The binder, a nanobody, covers a surface of loops, a short strand and parts of helices on an aminoglycoside phosphotransferase domain-containing protein from Penicillium. Every structure and change in binding here is computed, not measured.

Target: MTKFSSIAENLPDESVREMNFLDSSFFKEPSKSLPTPAQVRALSTDIHANPQPQPVVFEECEVFVKFGPYVTVAEAQCLWMIKRTFGNEIPVPEIFGWRVDEENYVFLYMELIQGQTLQDGWNELDS

Starting nanobody: QVQLVESGGGLVQAGGSLRLSCAVSGRISSNYLVGWFRQAPGKEREFVATILLSNGNTLYADSVKGRFTISRDTAKNMVFLQMNSLKIEDTALYYCAVGELRSSPRYYSPDYYDYWGQGTQVTVSS

A model of the two together, with the target as the first chain:
């Protein structure tokens, strides 16, 4: 087994439909819960009408939610690995958890980055 | 150096409720996760729920979400599992377990937990 196999053994299991990263900055505060998929969808257009909905921001709890039929748990796993491997050397948002709803749509819950969008951070990684 | 004693199991009709208790004694850290697992005959031990003692934040298995609630009483070093809307498939031996929170996020794995109780039987009848 290689070093990558050891890292892969610590990856969150993609079959887990509800994940909270309890050591993340969000969950270091007492009595925290992530917004539900229903709460997220209530603030957005119907996924069936728009399969690439805009992310939803929950300002009060400082959570950014990316969701939709093309969003995968693999993206959460990637963010977790990047943050664990590189810390703050690469400007990616911290992943707080995920939900998979009864229609199998994936909801990723991550750090709200002030003054920088997820798109901007992604472009820096590509360059 | 941690001892765990479960109680509150029993026989209950489907749709009913039970409350399990886990008394945690010995050297207790606020950084402990206290989890509930269950094992039905012929099956592997299955994650149910976990709670971080320091702040009360939780994680639930999908199969119990909305029906079960894990909670803590830090003054008494007790962890509880309130089980509502019980189904026949909830029949199992229920264990509480303790592990220390660390960077690995695999809280749903039995391997995460270092100390285990003896278990309390829950039987749901039709």
């Amino acid at each position: 087994m290689t070093k990558f196999s050891s890292i892969a053994e610590n990856l969150p299991d993609e079959s887990v439909r509800e994940m909270n990263f309890l050591d993340s900055s969000f969950f270091k505060e007492p009595s925290k819960s992530l917004p539900t998929p229903a709460q997220v969808r209530a603030l957005s257009t119907d996924i069936h009408a728009n399969p690439q909905p805009q992310p939803v921001v929950f300002e009060e709890c400082e959570v950014f939610v990316k969701f939709g039929p093309y969003v995968t748990v693999a993206e959460a796993q990637c963010l977790w690995m990047i943050k664990r491997t590189f810390g703050n050397e690469i400007p990616v948002p911290e992943i707080f958890g995920w939900r998979v709803d009864e229609e199998n749509y994936v909801f990723l819950y991550m750090e709200l980055i002030q003054g920088q969008t997820l798109q901007d951070g992604w472009n820096e990684l590509d360059s | 150096q941690v001892q765990l004693v479960e109680s509150g199991g029993g026989l209950v009709q489907a749709g009913g409720s039970l409350r399990l208790s886990c008394a945690v004694s010995g050297r207790i850290s606020s950084n402990y996760l206290v989890g509930w697992f269950r094992q039905a005959p012929g099956k592997e031990r299955e994650f149910v729920a976990t709670i971080l003692l320091s702040n009360g934040n939780t994680l639930y298995a999908d199969s119990v979400k909305g029906r079960f609630t894990i909670s803590r009483d830090t003054a008494k070093n007790m962890v509880f599992l309130q089980m509502n809307s019980l189904k026949i498939e909830d029949t199992a031996l229920y264990y509480c377990a303790v592990g220390e929170l660390r960077s690995s996020p695999r809280y749903y794995s039995p391997d995460y937990y270092d100390y285990w109780g003896q278990g309390t039987q829950v039987t749901v009848s039709s």

Numbering is sequential along each chain, not by an antibody scheme. Each mutant is compared with its parent, the best design so far.

## Positions 58 and 59

Does T58Y/L59K improve or worsen predicted binding? It worsens it sharply, and no reliable pose emerges. In the parent's CDR2, Thr58 hydrogen-bonds through its backbone to target Asn20, while Leu59 rests against target residues 18–20. A charge may suit that snug site poorly, or the tyrosine may crowd it.

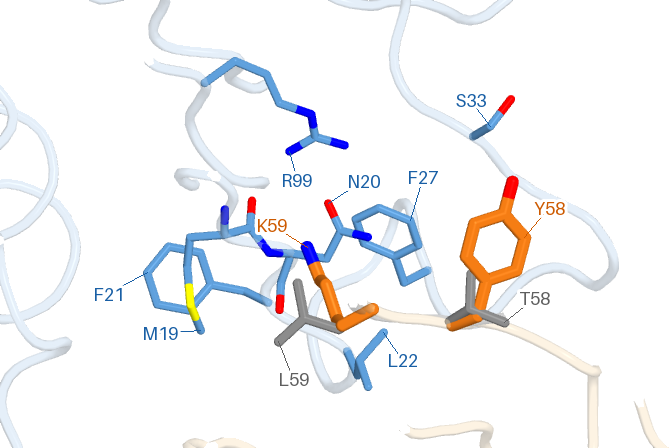
T58Y/L59K overlaid on the parent's pose near target Met19 and Asn20, with old side chains gray, new ones orange and target residues blue. In every panel, a dashed line is a polar contact in that particular model; a bond that most other predictions lack is treated as absent in the text.

## Positions 55 and 108

What is the predicted effect of N55Y/Y108Q? Negative. The binder shifts: position 55 leaves target residues 27–31 for the neighborhood of target Pro35 and Phe58. In CDR3, Gln108 keeps none of tyrosine's contacts with target Asp13 and Val16. Tyr55 may be too bulky for the original site.

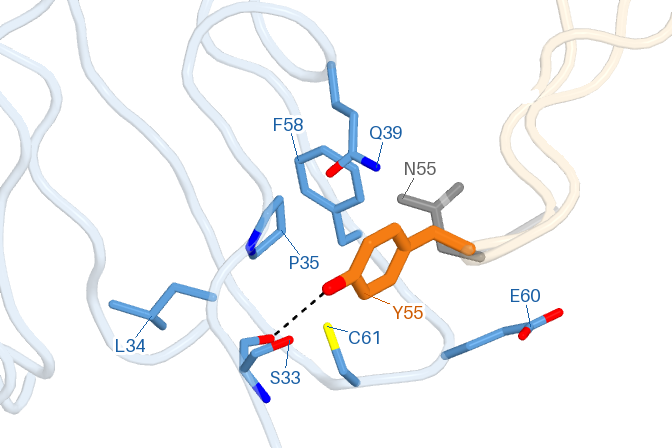
N55Y near target Pro35 and Phe58, with the parent overlaid on the new pose.

## Positions 101, 103 and 104

What does L101F/S103T/S104R do to predicted affinity? It lowers it greatly, leaving no trustworthy pose. The parent's Leu101 lies against target Leu22 and Asp23, and Ser103 hydrogen-bonds to target Arg84. All three replacements are larger, and Arg104 could also repel that arginine.

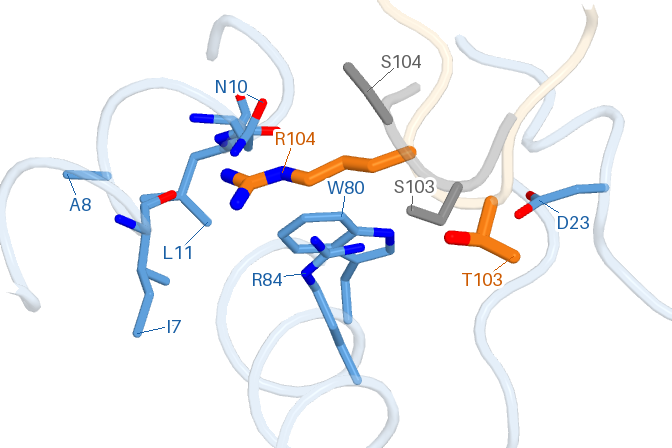
S103T/S104R overlaid on the parent's pose near target Asn10 and Arg84.

## Positions 103, 106 and 111

Is modelled binding better or worse with S103G/R106G/D111S? Much worse. Gly103 still reaches target Arg84 through its backbone, and position 111 has no lasting contact either way. Gly106, however, gives up arginine's hold on target Asn10 and Leu11. That loss, or a floppier CDR3, may be responsible.

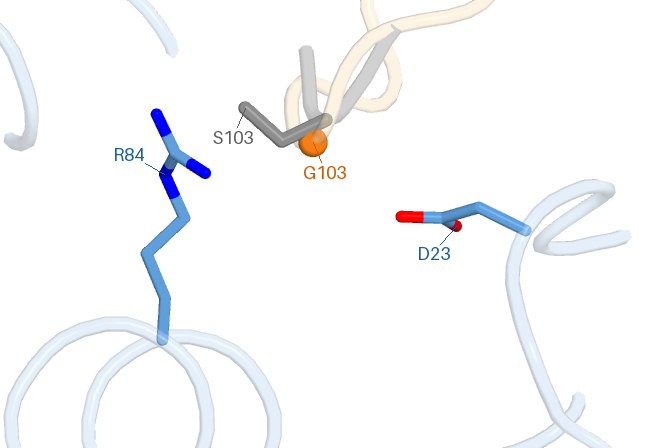
S103G beside target Asp23 and Arg84.

## Positions 55, 109 and 110

What effect is expected from N55S/S109L/P110E? A positive one, so this mutant becomes the parent. Ser55 makes fewer contacts than asparagine, retaining a hydrogen bond to target Phe27's backbone and packing against target Lys28. Neither Leu109 nor Glu110 steadily touches the target, though binder Arg106 gains a bond to target Glu9's backbone. The contacts do not readily explain the gain.

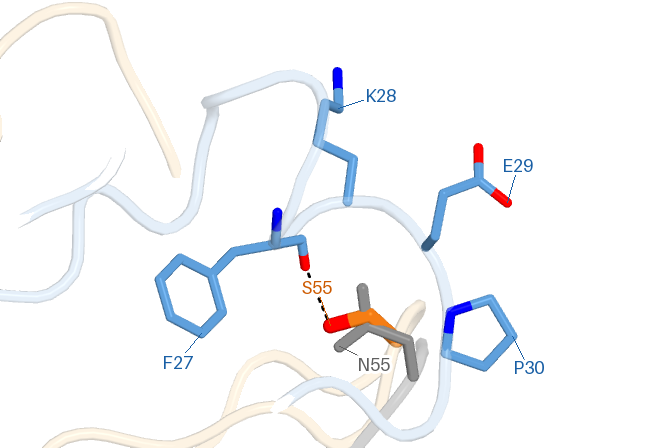
N55S beside target Phe27 and Lys28.

## Positions 57, 106 and 108

How does predicted affinity respond to N57D/R106Y/Y108K? It falls steeply, and the binder docks differently, with Asp57 against target Met81. Asn57 had bonded to the backbone of target Phe27, Glu29 and Lys32; aspartate's side chain cannot donate such bonds. Positions 106 and 108 also lose their partners, so the cause may be shared.

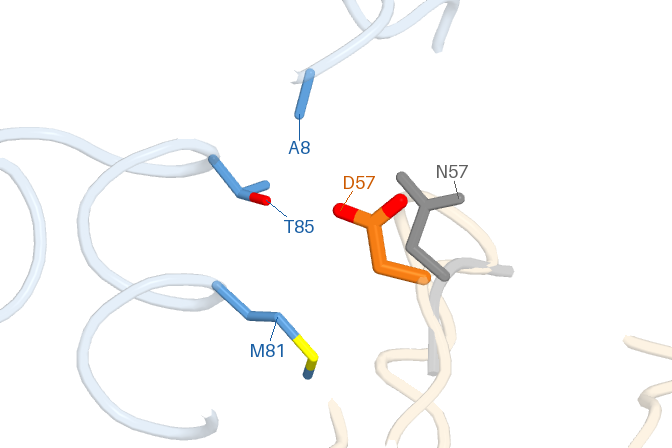
N57D near target Met81, with the parent overlaid on the new pose.

## Positions 101, 105 and 106

Does L101I/P105A/R106G help or hurt predicted binding? It hurts badly. Ile101 still meets target Asp23, and Ala105 stays against target Pro12, Phe21 and Trp80, but Gly106 loses target residues 9–11. R106G again accompanies a large drop, suggesting that arginine matters, although alanine also sacrifices proline's rigidity.

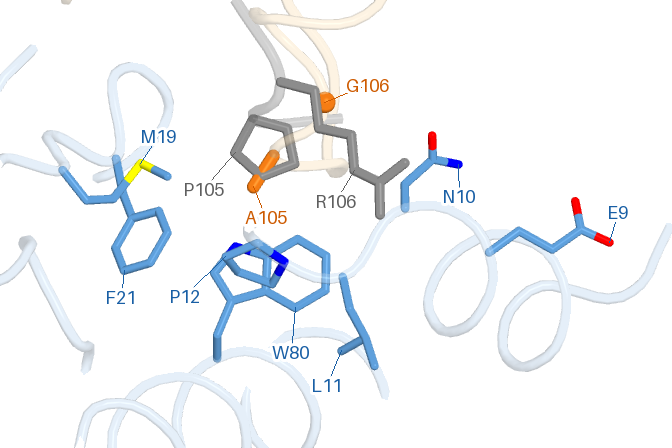
P105A/R106G near target Asn10, Phe21 and Trp80.

## Positions 52, 104 and 105

What is the computed effect of L52I/S104T/P105K? Strongly negative, with no dependable pose. Leu52 only grazes target Leu22, and Ser104 rests on target Asn10. Lys105 is the likeliest cause, putting a long, charged chain where proline nestles against the rings of target Phe21 and Trp80.

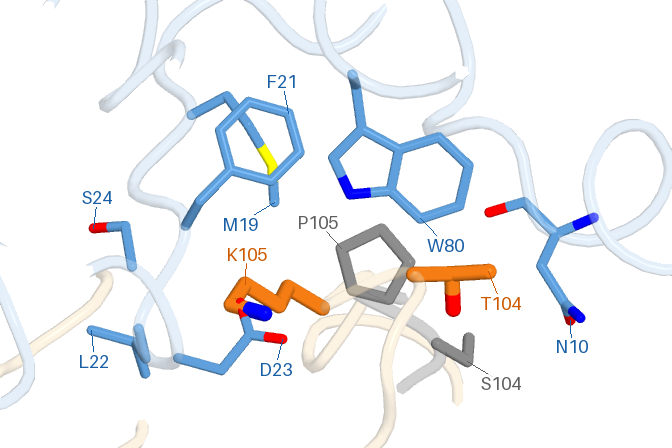
S104T/P105K overlaid on the parent's pose near target Phe21 and Trp80.

## Positions 31 and 108

What happens to expected affinity with N31D/Y108L? It rises, and both mutations are carried forward. Position 31, in CDR1, makes no stable contact before or after. Leu108 trades tyrosine's contacts with target Asp13 and Val16 for packing against target Met19. That hydrophobic pairing plausibly helps, as may new backbone hydrogen bonds elsewhere.

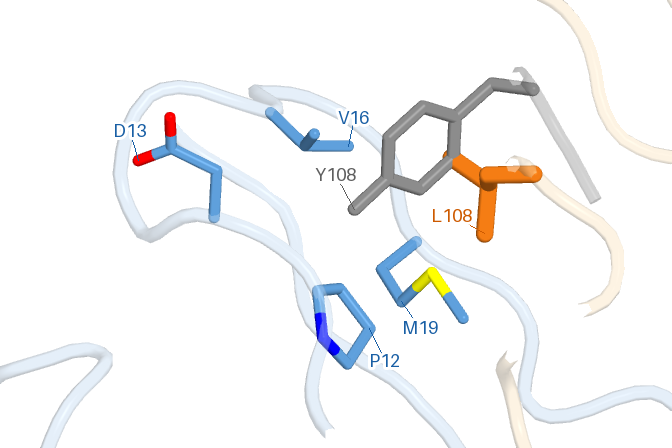
Y108L near target Asp13, Val16 and Met19.

## Position 104

Does S104G strengthen or weaken predicted binding? It strengthens it, giving a new parent, and this lone mutation earns the credit. Glycine keeps serine's backbone hydrogen bond to target Asp23, while binder Ser103 and Tyr107 actually shed contacts. The contacts offer no explanation; perhaps glycine eases a tight turn.

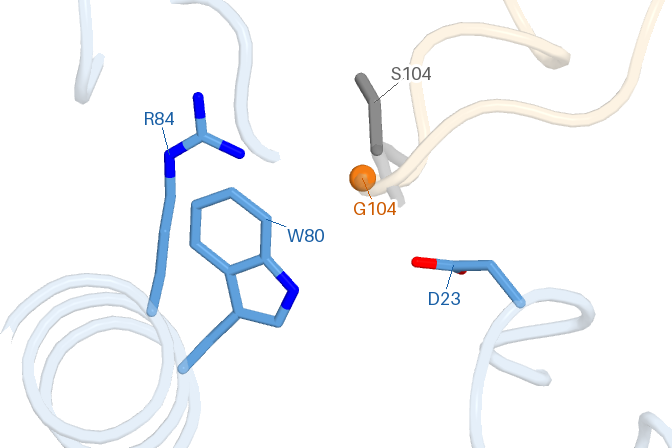
S104G near target Asp23, Trp80 and Arg84.

## Positions 55 and 102

What is the modelled effect of S55Q/R102K? Negative, and heavily so. Gln55 lies along target residues 28–30 but loses serine's bond to target Phe27, perhaps because it is too long. Lys102, like arginine, only brushes target Asp23. Binder Tyr107 also loses its bond to that aspartate.

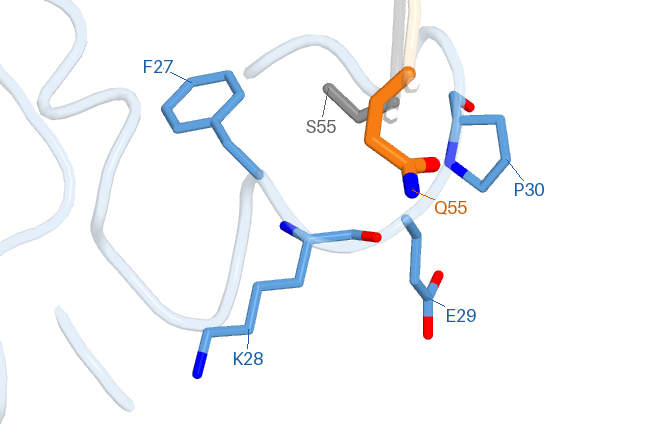
S55Q beside target Phe27, Lys28, Glu29 and Pro30.

## Positions 52, 59 and 102

What does L52R/L59M/R102K do to computed affinity? It leaves it about the same, so the parent stays. Arg52 gains a bond to target Leu22's backbone, and Met59 keeps leucine's packing while adding target Glu18. Binder Tyr107 loses its bonds to target Leu22 and Asp23, possibly cancelling those gains. Lys102, still peripheral, seems tolerable, pointing to Gln55 as the previous mutant's problem.

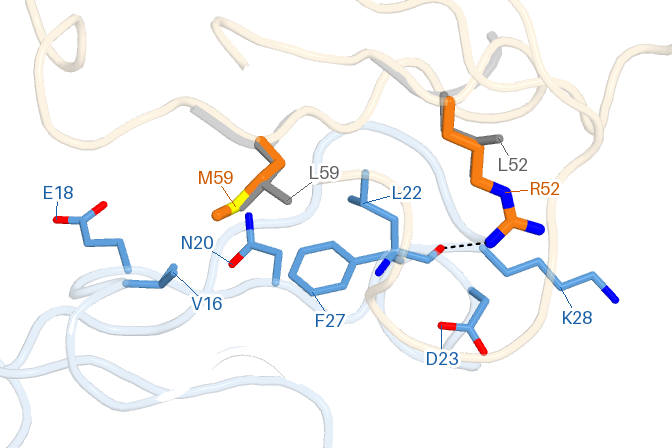
L52R/L59M near target Glu18, Leu22 and Lys28.

## Positions 52, 104 and 109

Does L52I/G104T/L109W improve or worsen expected binding? It worsens it. Ile52 settles against target Leu22 and Trp109 covers target residues 10–12, yet Thr104 loses glycine's backbone bond to target Asp23. A branched side chain may distort this turn enough to outweigh the added packing.

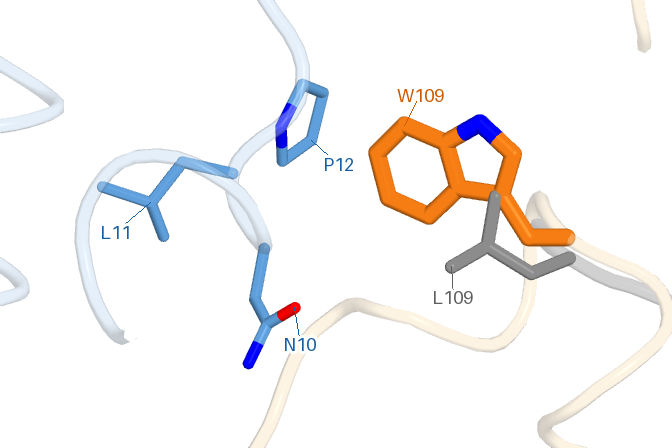
L109W beside target Asn10, Leu11 and Pro12.

## Positions 58 and 107

What effect is predicted for T58L/Y107H? A severely negative one, without a credible pose. Tyr107 packs against and hydrogen-bonds to both target Leu22 and Asp23, and the shorter histidine may not reach. Leu58 could also disturb the backbone bond to target Asn20.

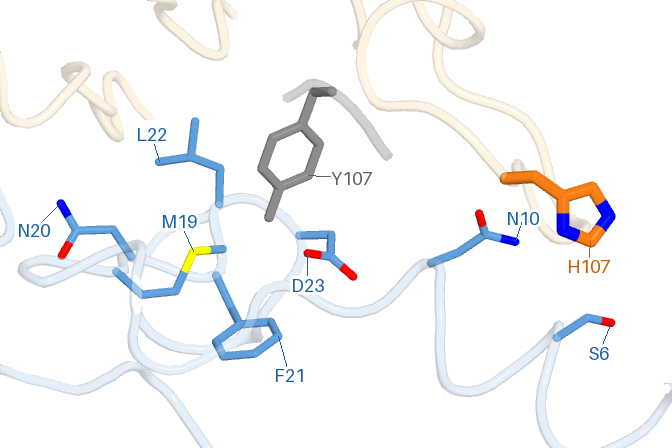
Y107H overlaid on the parent's pose near target Leu22 and Asp23.

## Positions 103, 105 and 107

Where does S103F/P105G/Y107F take predicted affinity? Far down, again with no reliable pose. Phe103 lacks the hydroxyl that could bond to target Arg84, Gly105 removes the ring resting on target Phe21 and Trp80, and Phe107 loses tyrosine's hydrogen-bonding group. Any of these might suffice.

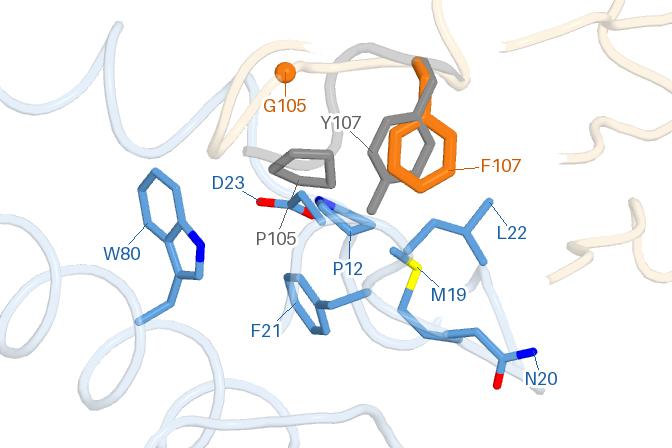
P105G/Y107F overlaid on the parent's pose near target Phe21, Asp23 and Trp80.

## What the target wants

The best design carries N31D/N55S/S104G/Y108L/S109L/P110E and is predicted to bind far better than the start, with a confidently modelled interface.

Its sequence: QVQLVESGGGLVQAGGSLRLSCAVSGRISSDYLVGWFRQAPGKEREFVATILLSSGNTLYADSVKGRFTISRDTAKNMVFLQMNSLKIEDTALYYCAVGELRSGPRYLLEDYYDYWGQGTQVTVSS

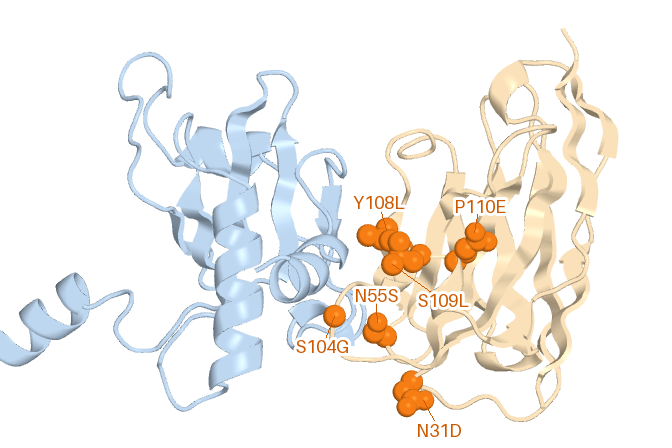
The final complex, with the target pale blue, the binder pale orange and side chains changed from the start as orange spheres.

In the binder's CDR2, the predictions favor a small polar residue at 55 and asparagine at 57, both bonding to the target's backbone around Phe27. They favor keeping Thr58 and a hydrophobic residue at 59, leucine or possibly methionine. Framework Asp62 and Lys65, never varied, meet target Arg17 and Glu18.

In CDR3, they favor Ser103 toward target Arg84, glycine at 104, and proline at 105 against target Phe21 and Trp80. Arg106 holds target Asn10, Tyr107 bonds to target Leu22 and Asp23, and Leu108 covers target Pro12 and Met19.

They discourage bulk at binder positions 55, 58 and 104, charge at 57, 59 and 105, and replacing Arg106 or Tyr107. Only Gly104 was tested alone, so the other preferences are inferred from mutations made together.